Side-chain swaps in a minibinder against a TonB C-terminal domain-containing protein

The starting design was a 94-residue minibinder that laid its third and fourth helices against a largely helical face of a TonB C-terminal domain-containing protein from Steroidobacteraceae.

Target: MNMLTTGLAILAATTAIPLTTAISASCGMRVVHSDTDFPERSQLRGQKGTVLINVTLDADGRATGADVERSSGHLLLDLAAKRSVLEKWQFDVSHCSHTFPATHQVAVEYRNEEYE

Starting design: MSEELERELREKFKTPKVSWKEAEKLLKEVKELMKKAKLTPEEEEDYRGLVKFIEENMEKVKKMESEEEKQTTLFLLIDIADFLITMLKKKIAQ

In silico complex, binder last:
């Protein structure tokens, strides 16, 4: 017995809400906080590179798993990236319709500007 | 229920219970895989350094009084050991 349908002709112009479906389709699990440790030994050695990590995210946007998909070529950078993602990174998952846990790939770039 | 209490409960239940023997078993596997991998001198130094870090912290776990601190530390050491095993297996497969 839903007797409110006569008022919905105006709310059916809520076609202005079709943008919500577009937002849902564009969910990126965006990184909100990405504080990343750069090991002192790696800095002194002038190590640099990019670590690709497959991150497992919970519904709160926290990493519950992180696996190195592609090494930077330096073990200490790879470990530091993995641990930083697990311990310090936060993702915005508020526009996601995914079932959690969900996998998302991130890149962690180490630049050694002090020694270049 | 306060947000602080909820966070503490979630943290306590997120960490699976782990044992010192589990960490020891994984560390032995790391050492065996290091014998099979063709590591450069720099790589070998880094792997040995991380193995030493794990060994030293396993000894510290024996002296800890807090079960929560023991579990947190062991979980970290096991995660590092698993990471080393994964990286060594990738290197061997190349």
């Amino acid at each position: 017995m839903n007797m409110l349908t006569t008022g919905l002709a105006i709310l059916a112009a809520t076609t202005a809400i079709p943008l919500t479906t577009a937002i849902s389709a564009s969910c990126g699990m965006r990184v909100v906080h990405s504080d990343t440790d750069f090991p002192e030994r790696s800095q002194l050695r002038g190590q640099k590179g990019t670590v690709l990590i497959n991150v497992t995210l919970d519904a709160d946007g926290r990493a519950t798993g992180a696996d190195v998909e592609r090494s930077s070529g330096h073990l200490l950078l790879d470990l530091a990236a993995k641990r930083s993602v697990l311990e310090k990174w936060q993702f915005d998952v508020s526009h996601c319709s995914h079932t959690f846990p969900a996998t998302h790939q991130v890149a962690v770039e180490y630049r050694n500007e002090e020694y270049e | 229920m306060s947000e602080e209490l909820e966070r503490e409960l979630r943290e306590k239940f997120k960490t699976p219970k782990v044992s010192w023997k589990e960490a020891e078993k994984l560390l032995k596997e790391v050492k065996e895989l290091m014998k099979k991998a063709k590591l450069t001198p720099e790589e070998e130094e880094d792997y040995r350094g991380l193995v030493k870090f794990i060994e030293e912290n396993m000894e510290k776990v024996k002296k800890m009084e807090s079960e929560e601190e023991k579990q947190t530390t062991l979980f970290l050491l096991i995660d590092i050991a698993d990471f080393l095993i994964t990286m060594l297996k990738k290197k061997i497969a190349q």

Binder Tyr47, Leu50, Ile80, Phe83, Leu84 and Met87 covered a hydrophobic patch around target Leu75, Leu76 and Leu79. Nearby, binder Glu42, Glu45 and Asp46 formed salt bridges with target Arg45. All structures and binding outcomes were predictions from modeling, not measurements. Each step applied swaps to the current lead, the best binder up to that point.

1. Leu5 to Thr changed a residue without steady target contact, and Asp79 to Leu removed salt bridges to target Lys82 and Arg83. With these swaps, the binder likely ranked above the starting design, and it became the current lead. Binder Leu79 rested against target Lys82, while helix 1 joined the interface: its Thr5 met target Glu87, its Leu9 target Leu86 and Glu87, and its Lys12 target Thr64. The broader footprint may have outweighed the lost charge pairs.

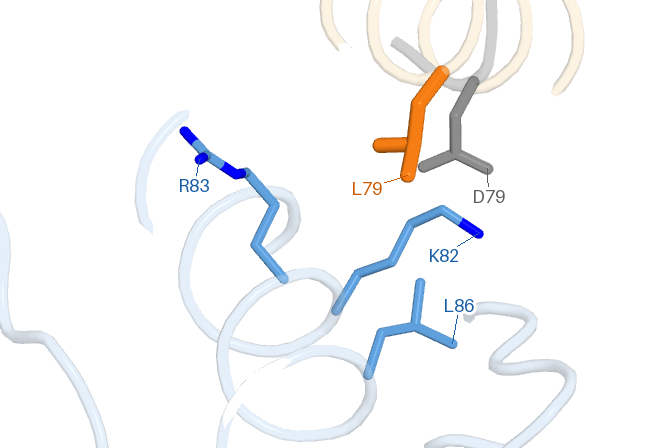
Asp79 to Leu, with the old side chain gray, the new one orange, and target Lys82, Arg83 and Leu86 blue. Throughout, dashed lines are the polar contacts of just the one model drawn; the text goes by what most predictions agree on, which may be fewer bonds.

2. Thr5 to Ala and Leu76 to Phe altered contacts with target Glu87 and Arg83, respectively; Ser66 to Asp lay in a noncontacting loop. Predicted binding deteriorated. Binder Ala5 lost its contact, Phe76 only grazed target Arg83 and Glu87, and binder Leu9 left target Leu86. Looser packing along this target helix was a plausible cause.

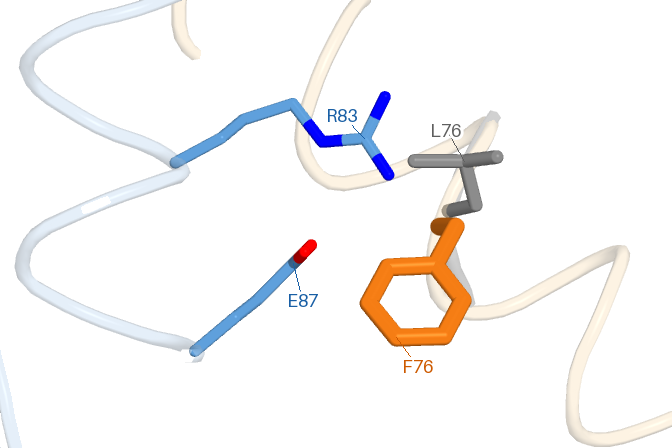
Leu76 to Phe beside target Arg83 and Glu87.

3. Ser2 to Asn and Lys14 to Gly changed noncontacting loop residues, while Met87 to Ala shortened a side chain lying against target Val68 and Leu75. The variant was expected to bind more weakly than the current lead. Binder Ala87 scarcely reached target Leu75, and binder Lys12 left target Thr64. Lost packing could not be separated from other effects, such as glycine loosening the loop.

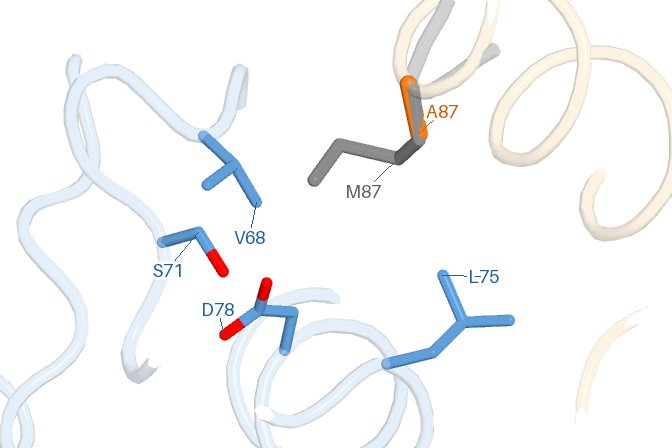
Met87 to Ala near target Val68, Ser71, Leu75 and Asp78.

4. Tyr47 to Leu and Leu50 to Arg replaced helix 3 residues touching target Leu75, the latter also reaching target Leu76 and Leu79. With these swaps, the binder likely ranked far below the current lead. No reliable pose emerged, possibly because burying a charged arginine among leucines was too costly.

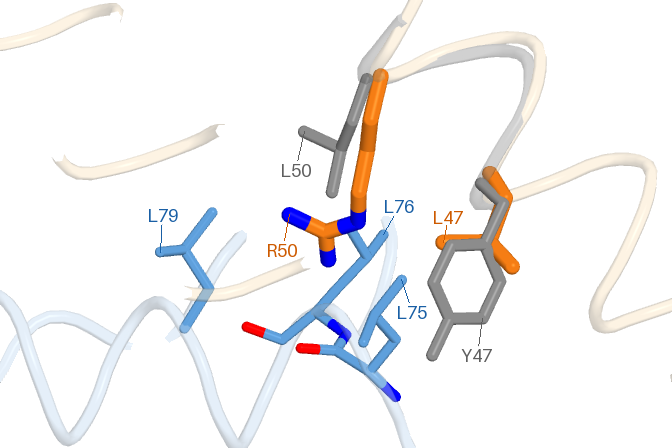
Leu50 to Arg and Tyr47 to Leu, overlaid on the earlier pose, with target Leu75, Leu76 and Leu79.

5. Lys12 to Gln changed a residue touching target Thr64 near the like-charged target Arg62, and Leu84 to Ile changed one touching target Leu75. Modeled binding deteriorated sharply. Neither new residue held a contact, and the binder shifted, pulling its Leu9 and Phe13 from their partners. A new salt bridge from binder Lys90 to target Asp67 apparently could not compensate.

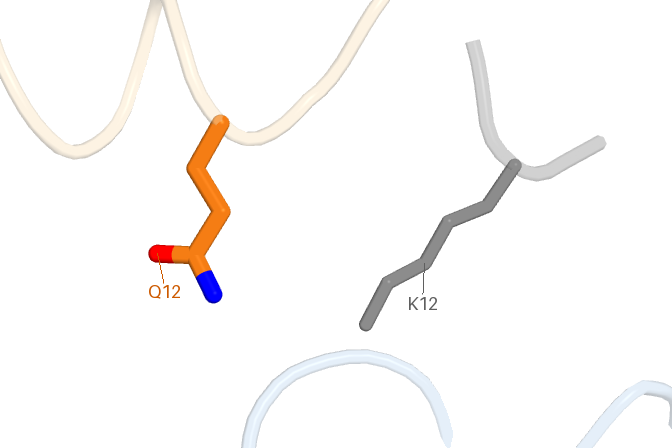
Lys12 to Gln, with the old binder overlaid on the new pose and no target residue close enough to draw.

6. Phe13 to Arg removed a ring lying on target Thr64, Gly65 and Leu86, and Leu50 to Gln altered the contact with the target's leucine patch. Weaker binding than the current lead's was expected. In a shifted pose, binder Arg13 and its helix 1 neighbors Leu9 and Lys12 lost their contacts, while Gln50 kept only target Leu79. Polar side chains probably suited both sites poorly.

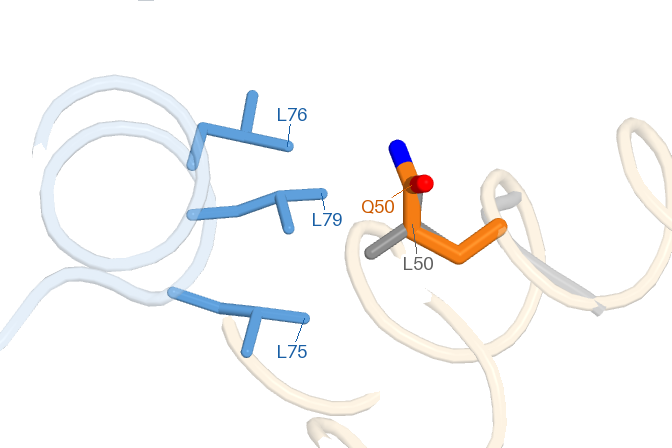
Leu50 to Gln facing target Leu75, Leu76 and Leu79.

7. Leu50 to Val and Leu79 to Ile changed residues resting on the target's leucine patch and Lys82, respectively. With them, the binder likely ranked below the current lead. The pose moved and helix 1 lost packing. Binder Val50 merely brushed target Leu75 and Leu76, as binder Ile79 did target Arg83. These β-branched side chains, though hydrophobic, seemed to lack leucine's fit.

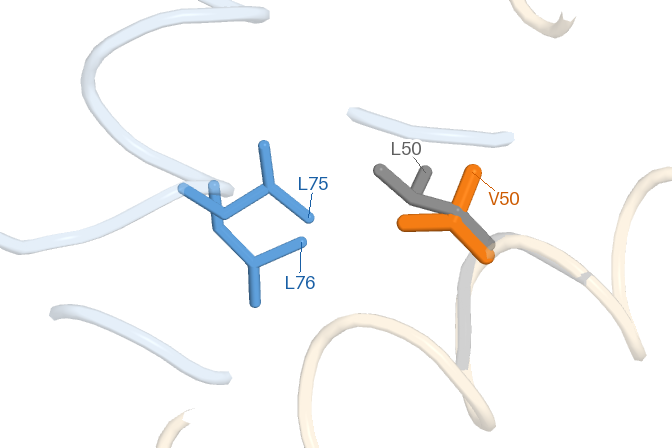
Leu50 to Val near target Leu75 and Leu76, with the old binder overlaid on the new pose.

8. Met1 to Phe altered a contact with target Glu87, and Phe83 to Asp removed a helix 4 ring set among target Leu75, Asp78, Leu79 and Lys82. Predicted binding deteriorated greatly. The binder could not be placed with confidence, plausibly because a carboxylate now faced target leucines and another acid.

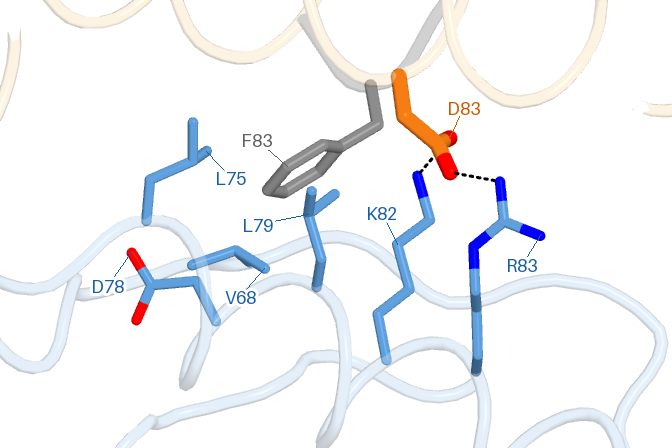
Phe83 to Asp among target Leu75, Asp78, Leu79 and Lys82.

9. Leu9 to Trp and Phe13 to Thr changed residues that together covered target Thr64, Gly65, Leu86 and Glu87; Leu50 to Ile lay on the leucine patch. The variant was expected to bind far more weakly than the current lead. The pose shifted, neither new helix 1 residue held a contact, and binder Ile50 missed target Leu79. Poor shape matching in both regions probably contributed.

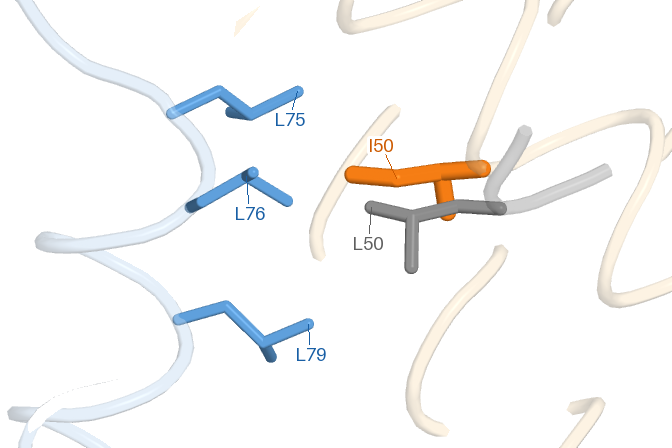
Leu50 to Ile beside target Leu75, Leu76 and Leu79.

10. Glu3 to Gln changed a noncontacting residue, and Lys12 to Arg changed the one touching target Thr64 near target Arg62. With these swaps, the binder likely ranked above the current lead, which it replaced. Binder Gln3 stayed free, but Arg12 lay against target Arg62 and hydrogen-bonded to the backbone of target Ala63 and Leu86. Its flat guanidinium group, rich in hydrogen-bond donors, probably gained more than the like charge cost.

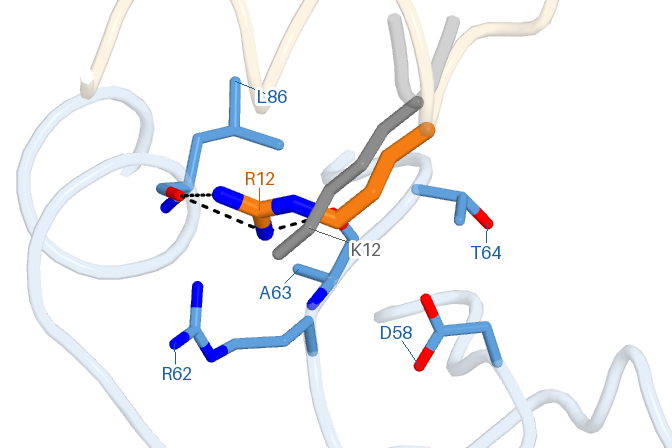
Lys12 to Arg among target Arg62, Ala63, Thr64 and Leu86.

11. Leu9 to Met altered a contact with target Leu86, Glu42 to Asp a hydrogen bond to target Gln47, and Met87 to Gly the packing against target Val68 and Leu75. Computed binding deteriorated markedly. Binder Met9 reached target Leu86 and Glu87, but the other two positions lost contact. The shorter acid may have fallen out of reach, and glycine may have destabilized helix 4.

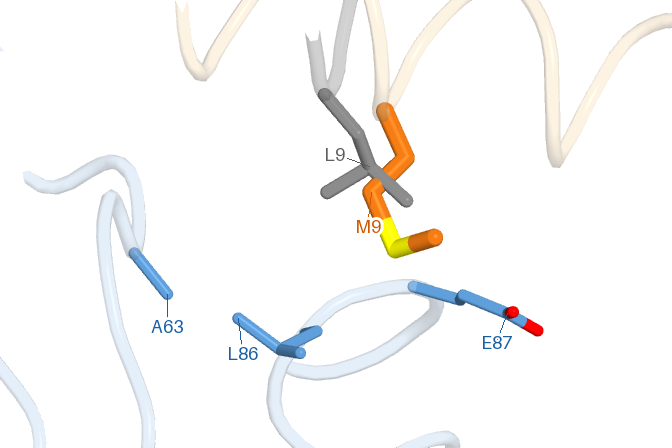
Leu9 to Met near target Ala63, Leu86 and Glu87.

12. Thr5 to Ala changed the residue touching target Glu87, and Leu79 to Asp reverted the one against target Lys82. The variant was expected to bind less tightly than the current lead. Binder Ala5 made no steady contact, while Asp79 regained salt bridges to target Lys82 and Arg83. Those bridges apparently did not repay the packing lost at the two positions.

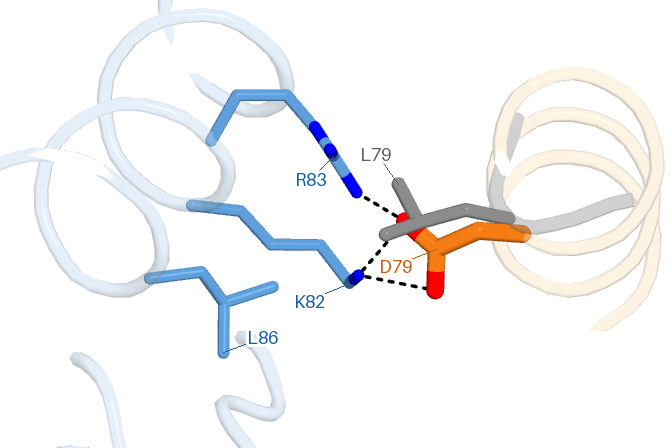
Leu79 to Asp beside target Lys82, Arg83 and Leu86.

13. Ser2 to Glu and Thr15 to Val changed noncontacting loop residues, while Phe13 to Met replaced the ring on target Thr64 and Leu86. With all three, the binder likely ranked above the current lead, and they were carried forward. Binder Met13 kept only target Thr64. Binder Glu6 gained a salt bridge to target Arg83, although binder Met1 and Glu8 lost contacts. These mixed changes did not clearly explain the gain.

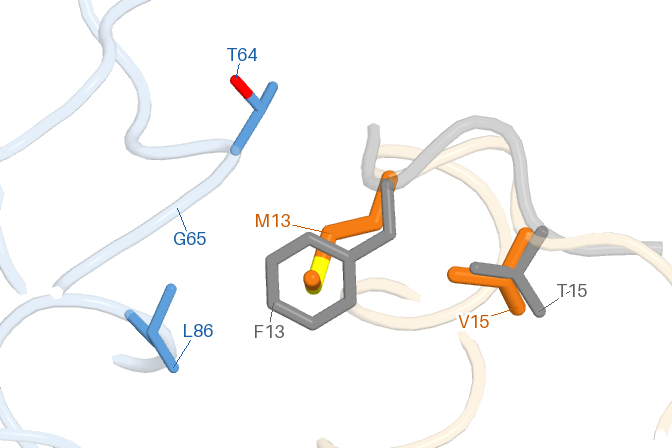
Phe13 to Met and Thr15 to Val, with target Thr64, Gly65 and Leu86.

14. Glu45 to Arg reversed a charge paired with target Arg45, and Leu50 to Tyr enlarged a residue on the leucine patch. Predicted binding deteriorated steeply. No dependable pose was found; charge repulsion and crowding by the ring were both possible causes.

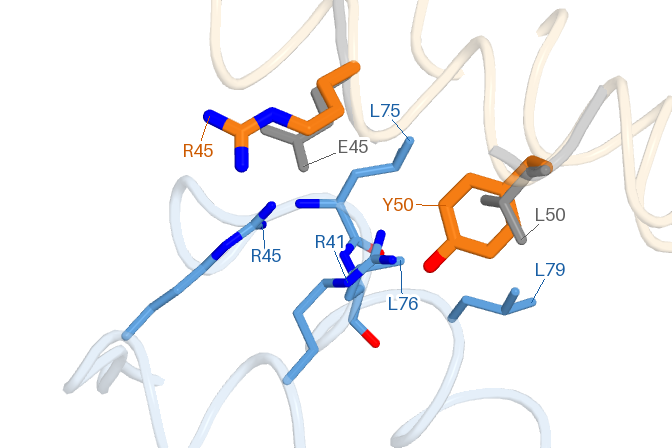
Leu50 to Tyr and Glu45 to Arg, overlaid on the earlier pose, with target Arg41, Arg45, Leu75, Leu76 and Leu79.

15. Asp46 to Tyr replaced an acid contacting target Arg45, Leu75 and Leu76. Leu76 to Trp altered the contact with target Arg83, and Met87 to Lys those with target Val68 and Leu75. The variant was expected to bind much more weakly than the current lead. Its placement was uncertain, perhaps reflecting a lost salt bridge, added bulk or a charge facing nonpolar residues.

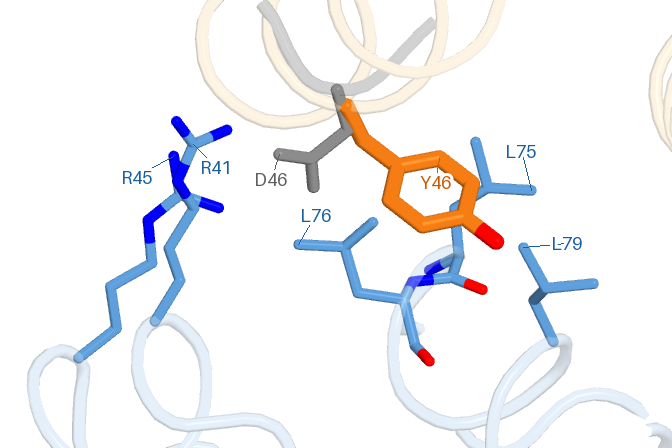
Asp46 to Tyr, overlaid on the earlier pose, near target Arg41, Arg45, Leu75 and Leu76.

16. Thr86 to Ser changed a noncontacting helix 4 residue, and Met87 to Ser shortened its neighbor on target Val68 and Leu75. With these swaps, the binder likely ranked alongside the current lead, which was retained. Binder Ser87 only skimmed target Leu75, suggesting that methionine's packing was dispensable and that the losses in steps 3 and 11 had other causes.

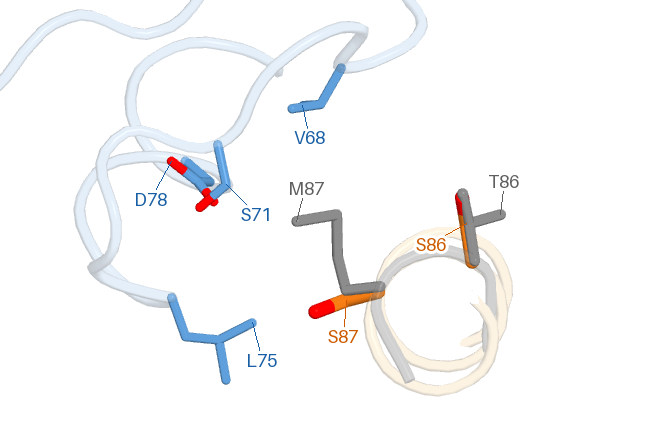
Met87 to Ser and Thr86 to Ser, with target Val68, Ser71, Leu75 and Asp78.

17. Asp46 to Leu removed a salt bridge to target Arg45, while Tyr47 to Gln and Leu79 to Ala changed residues touching target Leu75 and Lys82, respectively. Modeled binding deteriorated severely. No trustworthy pose remained, probably because charge pairing and hydrophobic cover were reduced together.

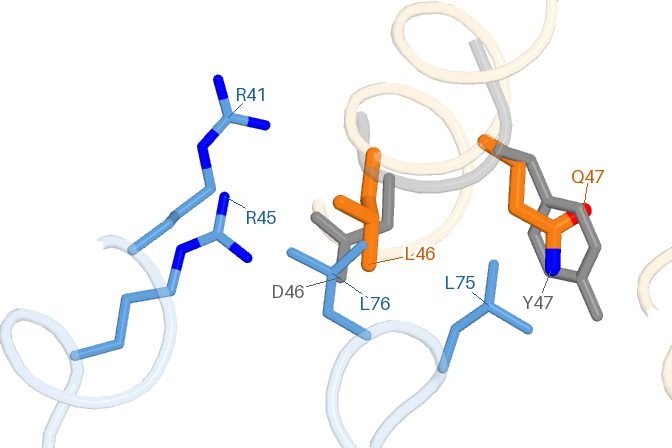
Asp46 to Leu and Tyr47 to Gln, overlaid on the earlier pose, with target Arg41, Arg45, Leu75 and Leu76.

The best design came from step 13 and combined Ser2 to Glu, Glu3 to Gln, Leu5 to Thr, Lys12 to Arg, Phe13 to Met, Thr15 to Val and Asp79 to Leu. It had a confidently modeled interface and was predicted to bind far better than the starting design.

Final design: MEQETERELRERMKVPKVSWKEAEKLLKEVKELMKKAKLTPEEEEDYRGLVKFIEENMEKVKKMESEEEKQTTLFLLILIADFLITMLKKKIAQ

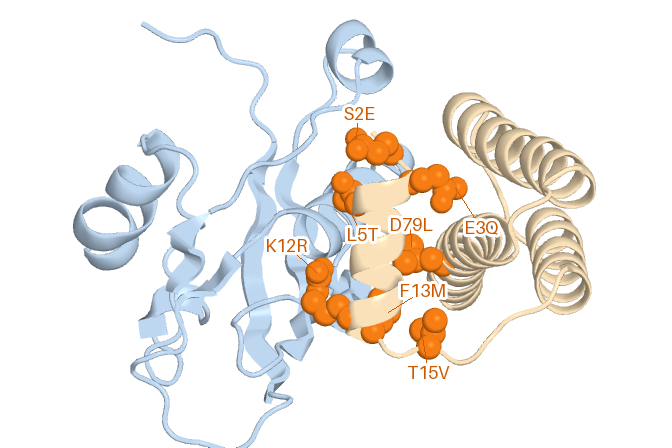
The final complex, with the target pale blue, the binder pale orange and side chains differing from the start as orange spheres.

Because no swap was tested alone, preferences at single positions remained inferences. The predictions favored a hydrophobic center of binder Leu50 and Phe83, supported by Tyr47, Ile80 and Leu84, over target Leu75, Leu76 and Leu79. Around it, they favored acids at binder positions 42, 45 and 46 facing target Arg45, and leucines at binder positions 76 and 79 against target Arg83 and Lys82. Binder helix 1 extended the interface best with Thr5, Leu9, a backbone-bonding Arg12 and a nonpolar residue such as Met13, while position 87 tolerated serine. The predictions disfavored designs with polar, β-branched or aromatic replacements for binder Leu50, charges within the hydrophobic center, glycine in helix 4, or loss of the acids facing target Arg45.